Substitutions in a nanobody designed against a VRR-NUC domain-containing protein

The target was a VRR-NUC domain-containing protein, with the sequence: MLEKMIEQKLGEAVKAKRGMCLKQTGIKGIPDRMVLLHDGKIGFVEVKQKGKKPRVLQVFRMKQLELLGFKCFVLDDVEQIGGIIDAIQSS

The starting nanobody, numbered sequentially like the target, was: EVQLVESGGGQVETGGSLRLSCQASGSVDSILSRAWFRQRPGKEREFVATILLLIGKITYGSSVKGRFTISRDNAKSTVYLQMNSLKPEDTAVYYCYAGLGGRSSWGQGTQVTVSS

Folding the sequences together gives this model.
Amino acid sequence: MLEKMIEQKLGEAVKAKRGMCLKQTGIKGIPDRMVLLHDGKIGFVEVKQKGKKPRVLQVFRMKQLELLGFKCFVLDDVEQIGGIIDAIQSS
Amino acid sequence: EVQLVESGGGQVETGGSLRLSCQASGSVDSILSRAWFRQRPGKEREFVATILLLIGKITYGSSVKGRFTISRDNAKSTVYLQMNSLKPEDTAVYYCYAGLGGRSSWGQGTQVTVSS
């Protein structure tokens, strides 16, 4: 499944939960999507085609976000979407 | 590259307990987070528990909070899920997860069946 299709399905699932799925352009290597859910929950999702290796800068940025206490996930299969959204919503 | 191997699944009666294990091998020092997810029959995969390893932050899914406990043994590169007060609705395939910063690894899944 192409990354674009996975990204679209993530966006639809977030919207169905009345959240916002924002495409990120702020700094190099940051995860592609910031997921905003009710009660001020925020998480970061990198969408990858299965088997693609991450870039070094992407690894560094996800480490920075997790050190700050934010949940970060790599999404490479649509079956993972529900669990990832649920994890971001949890505290 | 990290491989995850789950164990400890099986069948148990309502009210019983099980302990799942997930041992990581390979580049284990690169792991930033560990988690458990599950998928009930006919349902979407759902979150169970996570640890952000660098800061020790633990989060539970609302349906398991108070009944399940995630823990780790760093010397064995292993995380555990202690599942107490099990209910039939806990019947699912349980998956462990490791986040490596821009890449993830998933276990094969282990079946937990809770009979009434």
């Amino acid at each position: 499944m192409l990354e674009k299709m996975i990204e679209q399905k993530l966006g639809e699932a977030v919207k169905a939960k009345r959240g916002m799925c924002l495409k990120q352009t702020g700094i190099k290597g940051i995860p592609d999507r910031m997921v905003l859910l009710h009660d001020g929950k925020i998480g970061f999702v990198e969408v990858k085609q299965k088997g693609k290796k991450p870039r070094v800068l992407q690894v560094f940025r996800m480490k920075q976000l997790e050190l700050l206490g934010f949940k970060c996930f790599v999404l490479d299969d649509v079956e993972q979407i529900g669990g990832i959204i649920d994890a971001i919503q949890s505290s | 590259e990290v491989q995850l191997v789950e164990s400890g699944g099986g069948q148990v009666e309502t009210g019983g307990s099980l302990r799942l294990s997930c041992q990581a091998s390979g580049s284990v020092d690169s792991i930033l987070s560990r988690a458990w997810f599950r998928q009930r029959p006919g349902k979407e995969r759902e979150f169970v528990a996570t640890i952000l390893l660098l800061i020790g932050k633990i989060t539970y899914g609302s349906s398991v909070k108070g009944r399940f406990t995630i823990s780790r043994d760093n010397a064995k590169s292993t995380v555990y899920l202690q599942m107490n007060s099990l209910k039939p609705e806990d019947t699912a395939v349980y998956y462990c997860y490791a986040g490596l910063g821009g890449r993830s690894s998933w276990g094969q899944g282990t079946q937990v069946t809770v009979s009434s």

All structures and effects on binding were computed, and none was measured experimentally.

The first variant, L32K/L52V, gave a large predicted loss of binding. In the parent sequence, L32 in CDR1 had packed against target K63, and L52 in CDR2 against target G69. The variant had no reliable pose. A lysine beside K63 may have been repelled, but the substitutions were not tested separately.

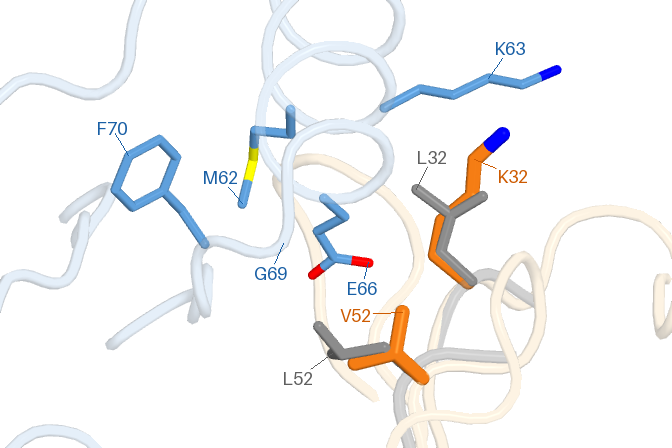
L32K/L52V overlaid on the earlier pose near target K63, E66 and G69, with old side chains gray, new ones orange and target residues blue. The close-ups each come from a single predicted structure, whose polar contacts are dashed; some don't hold up in repeat predictions, and the text doesn't count them.

G102L in CDR3 was predicted to impair binding severely. The glycine had only grazed target K48, P54, M62 and V74, and with leucine the complex could not be modelled confidently. The site may lack room for a side chain, or the loop may need glycine's flexibility.

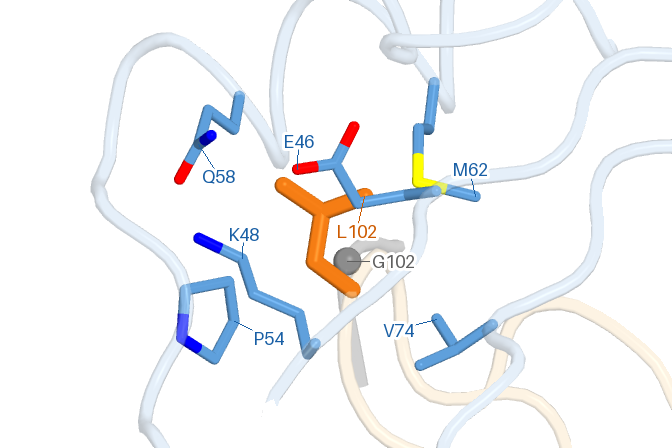
G102L beside target K48, P54, M62 and V74.

With L52M, predicted binding was stronger. Methionine kept the contact with target G69 and also packed against E66 in the adjoining target helix, probably because its longer, unbranched side chain reached further. This variant became the parent sequence.

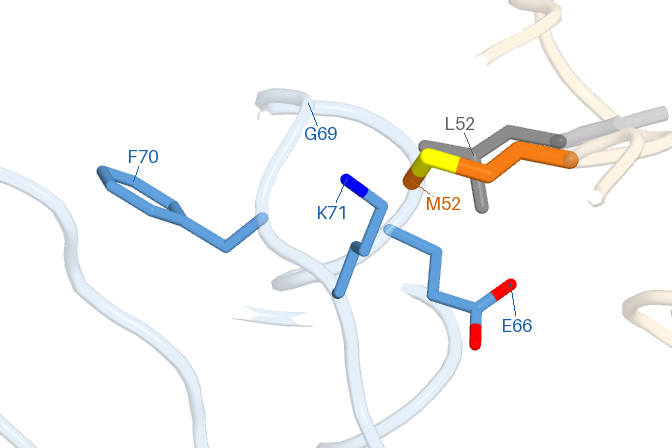
L52M with target E66, G69, F70 and K71.

L54Y in CDR2 produced a predicted loss. Tyrosine packed against the same helical target residues as leucine, K63 and L67, while the salt bridge from framework R45 to target E79 disappeared. The larger ring may have shifted the nanobody.

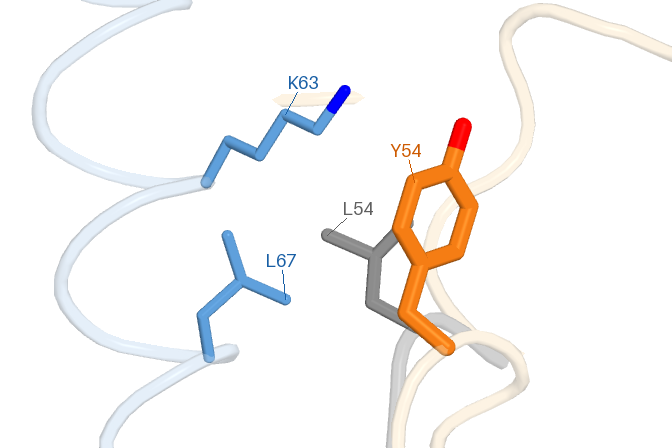
L54Y against target K63 and L67.

M52Q/R103S was predicted to improve binding and was carried forward. Where methionine had only packed, Q52 formed hydrogen bonds to target E66 and the backbone of target F70. In CDR3, S103 touched target P54 as arginine had. An amide plausibly suited the polar groups around position 52, although the gain could not be assigned to either substitution alone.

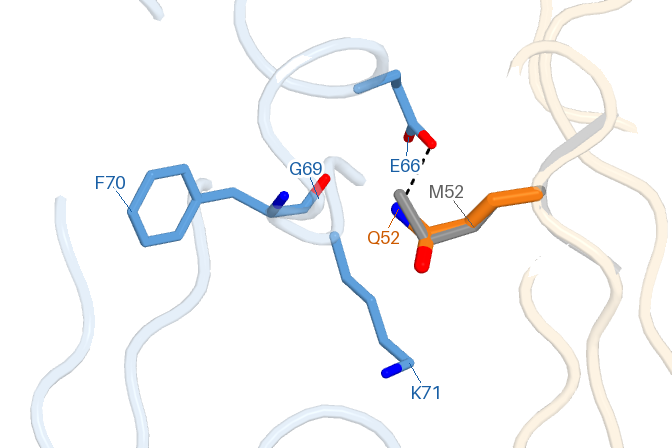
M52Q beside target E66, G69, F70 and K71.

Predicted binding was much weaker with Q52Y. The glutamine that had bonded to target E66 and F70 was gone, and no dependable pose emerged. A rigid ring probably could not fit where the flexible methionine and glutamine had.

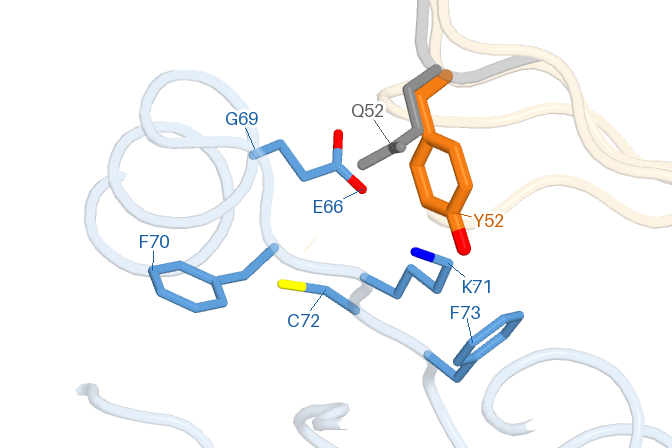
Q52Y near target E66 and G69 to F73.

I55S in CDR2 caused a large predicted loss. Isoleucine had packed against target L67, whereas serine made only marginal contact with L67 and E66. This suggested that L67 needed a sizeable hydrophobic partner.

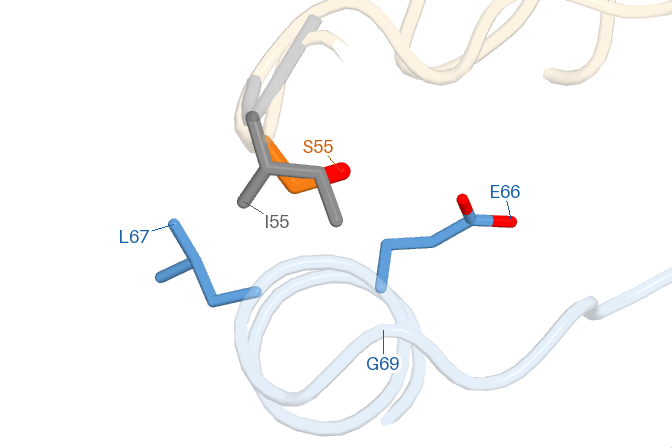
I55S with target E66, L67 and G69.

For Q52L/S103F, predicted binding was far weaker. Leucine gave up the hydrogen bonds to target E66 and F70 and packed only against G69, while F103 remained on target P54. Nanobody L32 also lost contact with target E66. Elsewhere, nanobody K57 moved away from the like-charged target K71 and bonded to the G69 backbone, and S104 met target V74. The lost bonds at position 52 were a plausible cause, but the phenylalanine may have contributed.

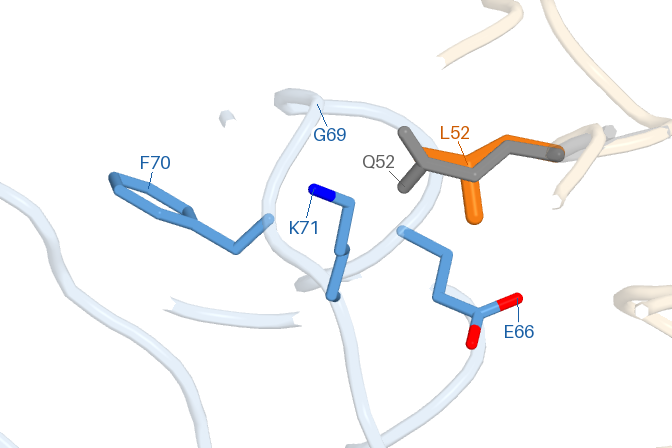
Q52L beside target E66, G69, F70 and K71.

L54I was predicted to impair binding. Both isomers packed against target K63 and L67, so the contacts did not explain the difference. Together with L54Y, the result suggested a preference for leucine's particular shape.

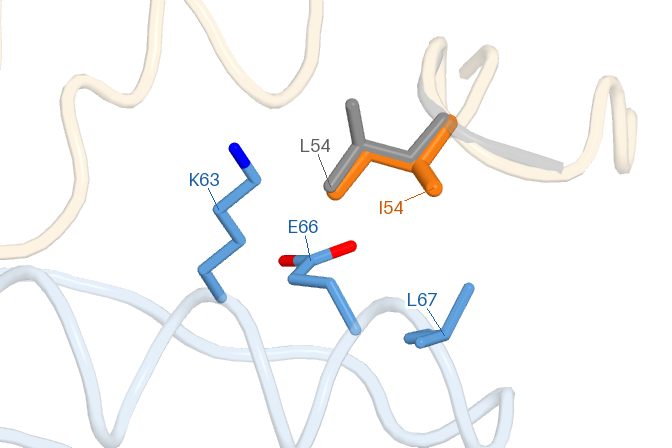
L54I against target K63, E66 and L67.

A large predicted loss followed S33D/L100M. S33 in CDR1 had lain at the edge of target E66, and L100 in CDR3 had brushed target V59. The variant could not be placed with confidence. Repulsion between aspartate and E66 was possible, but its effect was not separated from that of the methionine.

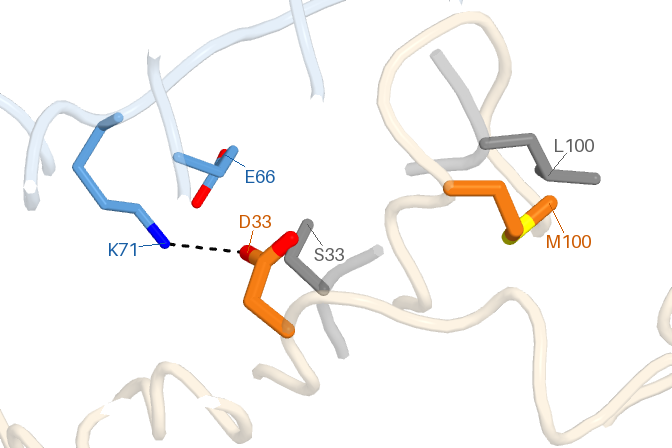
S33D/L100M with target E66 and K71.

L32Q made predicted binding much weaker. Leucine had rested on M62, K63 and E66 of the target helix, and glutamine yielded no reliable pose. As L32K had also hinted, this position seemed to need a nonpolar side chain to cover methionine and the aliphatic parts of the charged residues.

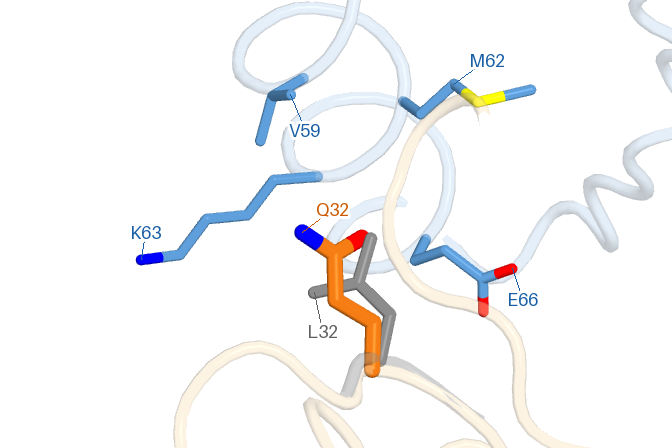
L32Q overlaid on the earlier pose near target V59, M62, K63 and E66.

S33F/T59Y was predicted to impair binding greatly. S33 had made little contact with target E66, but T59 in CDR2 had hydrogen-bonded to target K71 and packed against K71 and S90. The model gave no trustworthy pose, and either new ring might have crowded the interface.

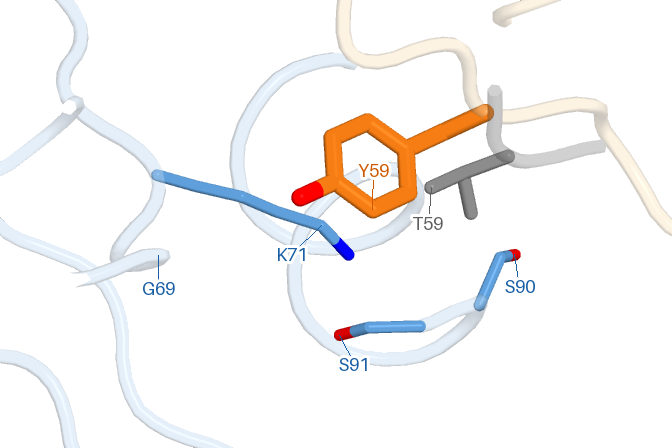
T59Y near target G69, K71, S90 and S91.

G99N in CDR3 gave a predicted gain. Glycine had made no consistent contact, whereas asparagine formed a hydrogen bond to the backbone of C72 in a target strand. Nanobody S104 also came to pack against target V74. The short amide appeared to engage an available backbone group, and the variant became the parent sequence.

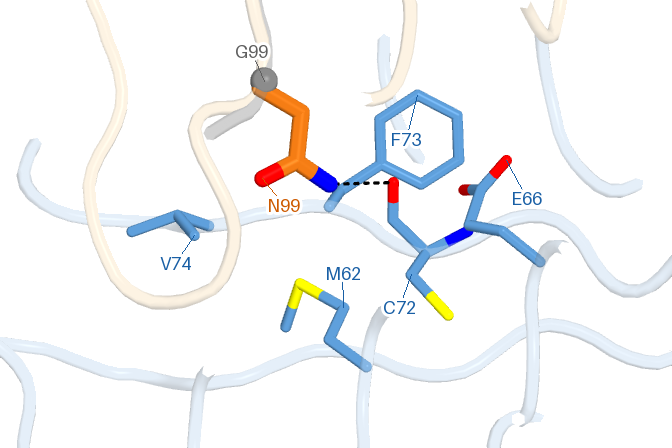
G99N with target M62, E66, C72, F73 and V74.

With S104K in CDR3, predicted binding was weaker. Lysine kept serine's contact with target V74 and added packing and a salt bridge with target D76, while nanobody T50 met target K71. These added contacts did not account for the loss, though burying and immobilizing a lysine can cost more than a salt bridge returns.

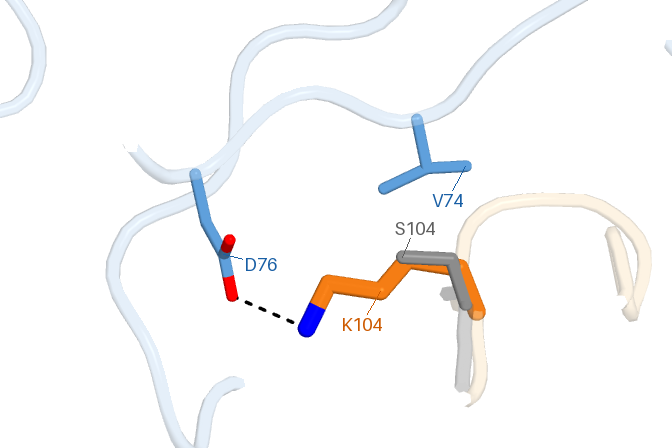
S104K beside target V74 and D76.

L100W/G101W in CDR3 led to a predicted loss. W100 made no steady contact where leucine had grazed target V59. W101 packed against V59, replacing glycine's glancing contacts with target P54, Q58, V59 and M62. Nanobody T50, K57 and S104 gained contacts with target K71, G69 and D76, respectively, but L32 left target E66 and S103 left target P54. The bulky pair may have displaced the loop.

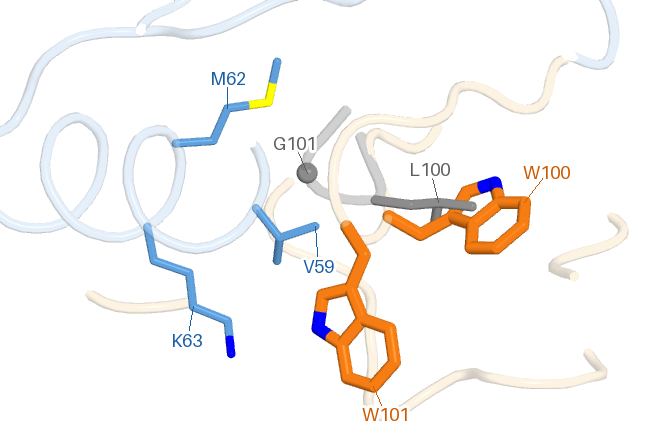
L100W/G101W near target V59, M62 and K63.

L100D/S104N was predicted to impair binding. Aspartate, like leucine, scarcely reached target V59, and N104 added a backbone hydrogen bond to the existing contact with target V74. Nanobody T50 again met target K71, while S103 lost target P54. Neither substitution could be singled out as the cause.

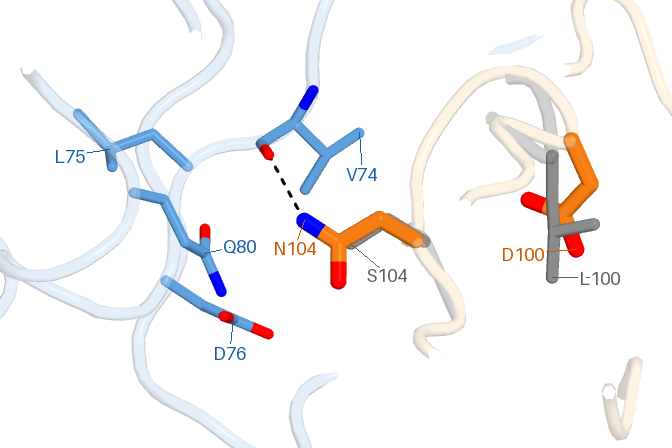
L100D/S104N with target V74, L75, D76 and Q80.

S104Y resulted in a large predicted loss. Tyrosine retained the contact with target V74, packed against target D76 and hydrogen-bonded to it, and nanobody T50 touched target K71. However, framework F47 lost its backbone hydrogen bond to target D86. Every larger residue tried at position 104 had added contacts yet accompanied weaker predicted binding, suggesting that extra bulk there disturbed the wider fit.

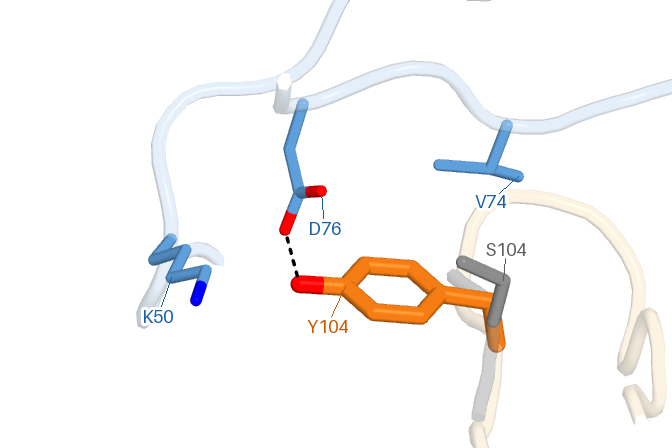
S104Y near target K50, V74 and D76.

The best design carried L52Q/G99N/R103S and had a confidently modelled interface, with predicted binding much stronger than at the start. Its sequence was: EVQLVESGGGQVETGGSLRLSCQASGSVDSILSRAWFRQRPGKEREFVATIQLLIGKITYGSSVKGRFTISRDNAKSTVYLQMNSLKPEDTAVYYCYANLGGSSSWGQGTQVTVSS

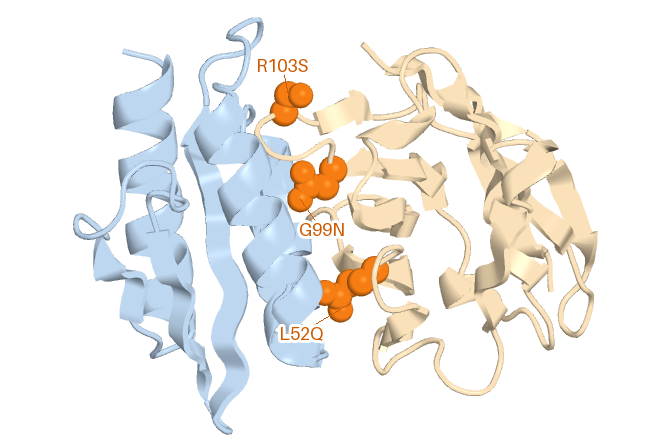
The final complex, with the target pale blue, the nanobody pale orange and the side chains changed from the start as orange spheres.

On the target helix spanning M62 to L67, the predictions favored aliphatic side chains: leucine at nanobody positions 32 and 54 and isoleucine at 55. Beside that helix they favored amides, with Q52 bonding to target E66 and the F70 backbone, and N99 to the target C72 backbone. Small residues were preferred at nanobody positions 102 and 104, and serine at 103 maintained contact with target P54. Nanobody T59 held target K71 and S90, and Y97 engaged target F73 and V74. Framework F37, R45, F47 and W106, which were never varied, covered the target helix from Q80 to S90.

The predictions disfavored polar residues at nanobody positions 32 and 55, tyrosine at 52 or 54, isoleucine at 54, and added bulk at 102 or 104. Variants altering S33 or L100 also lost predicted binding, though always with a second substitution. A new salt bridge or hydrogen bond to target D76 was not enough for a predicted gain.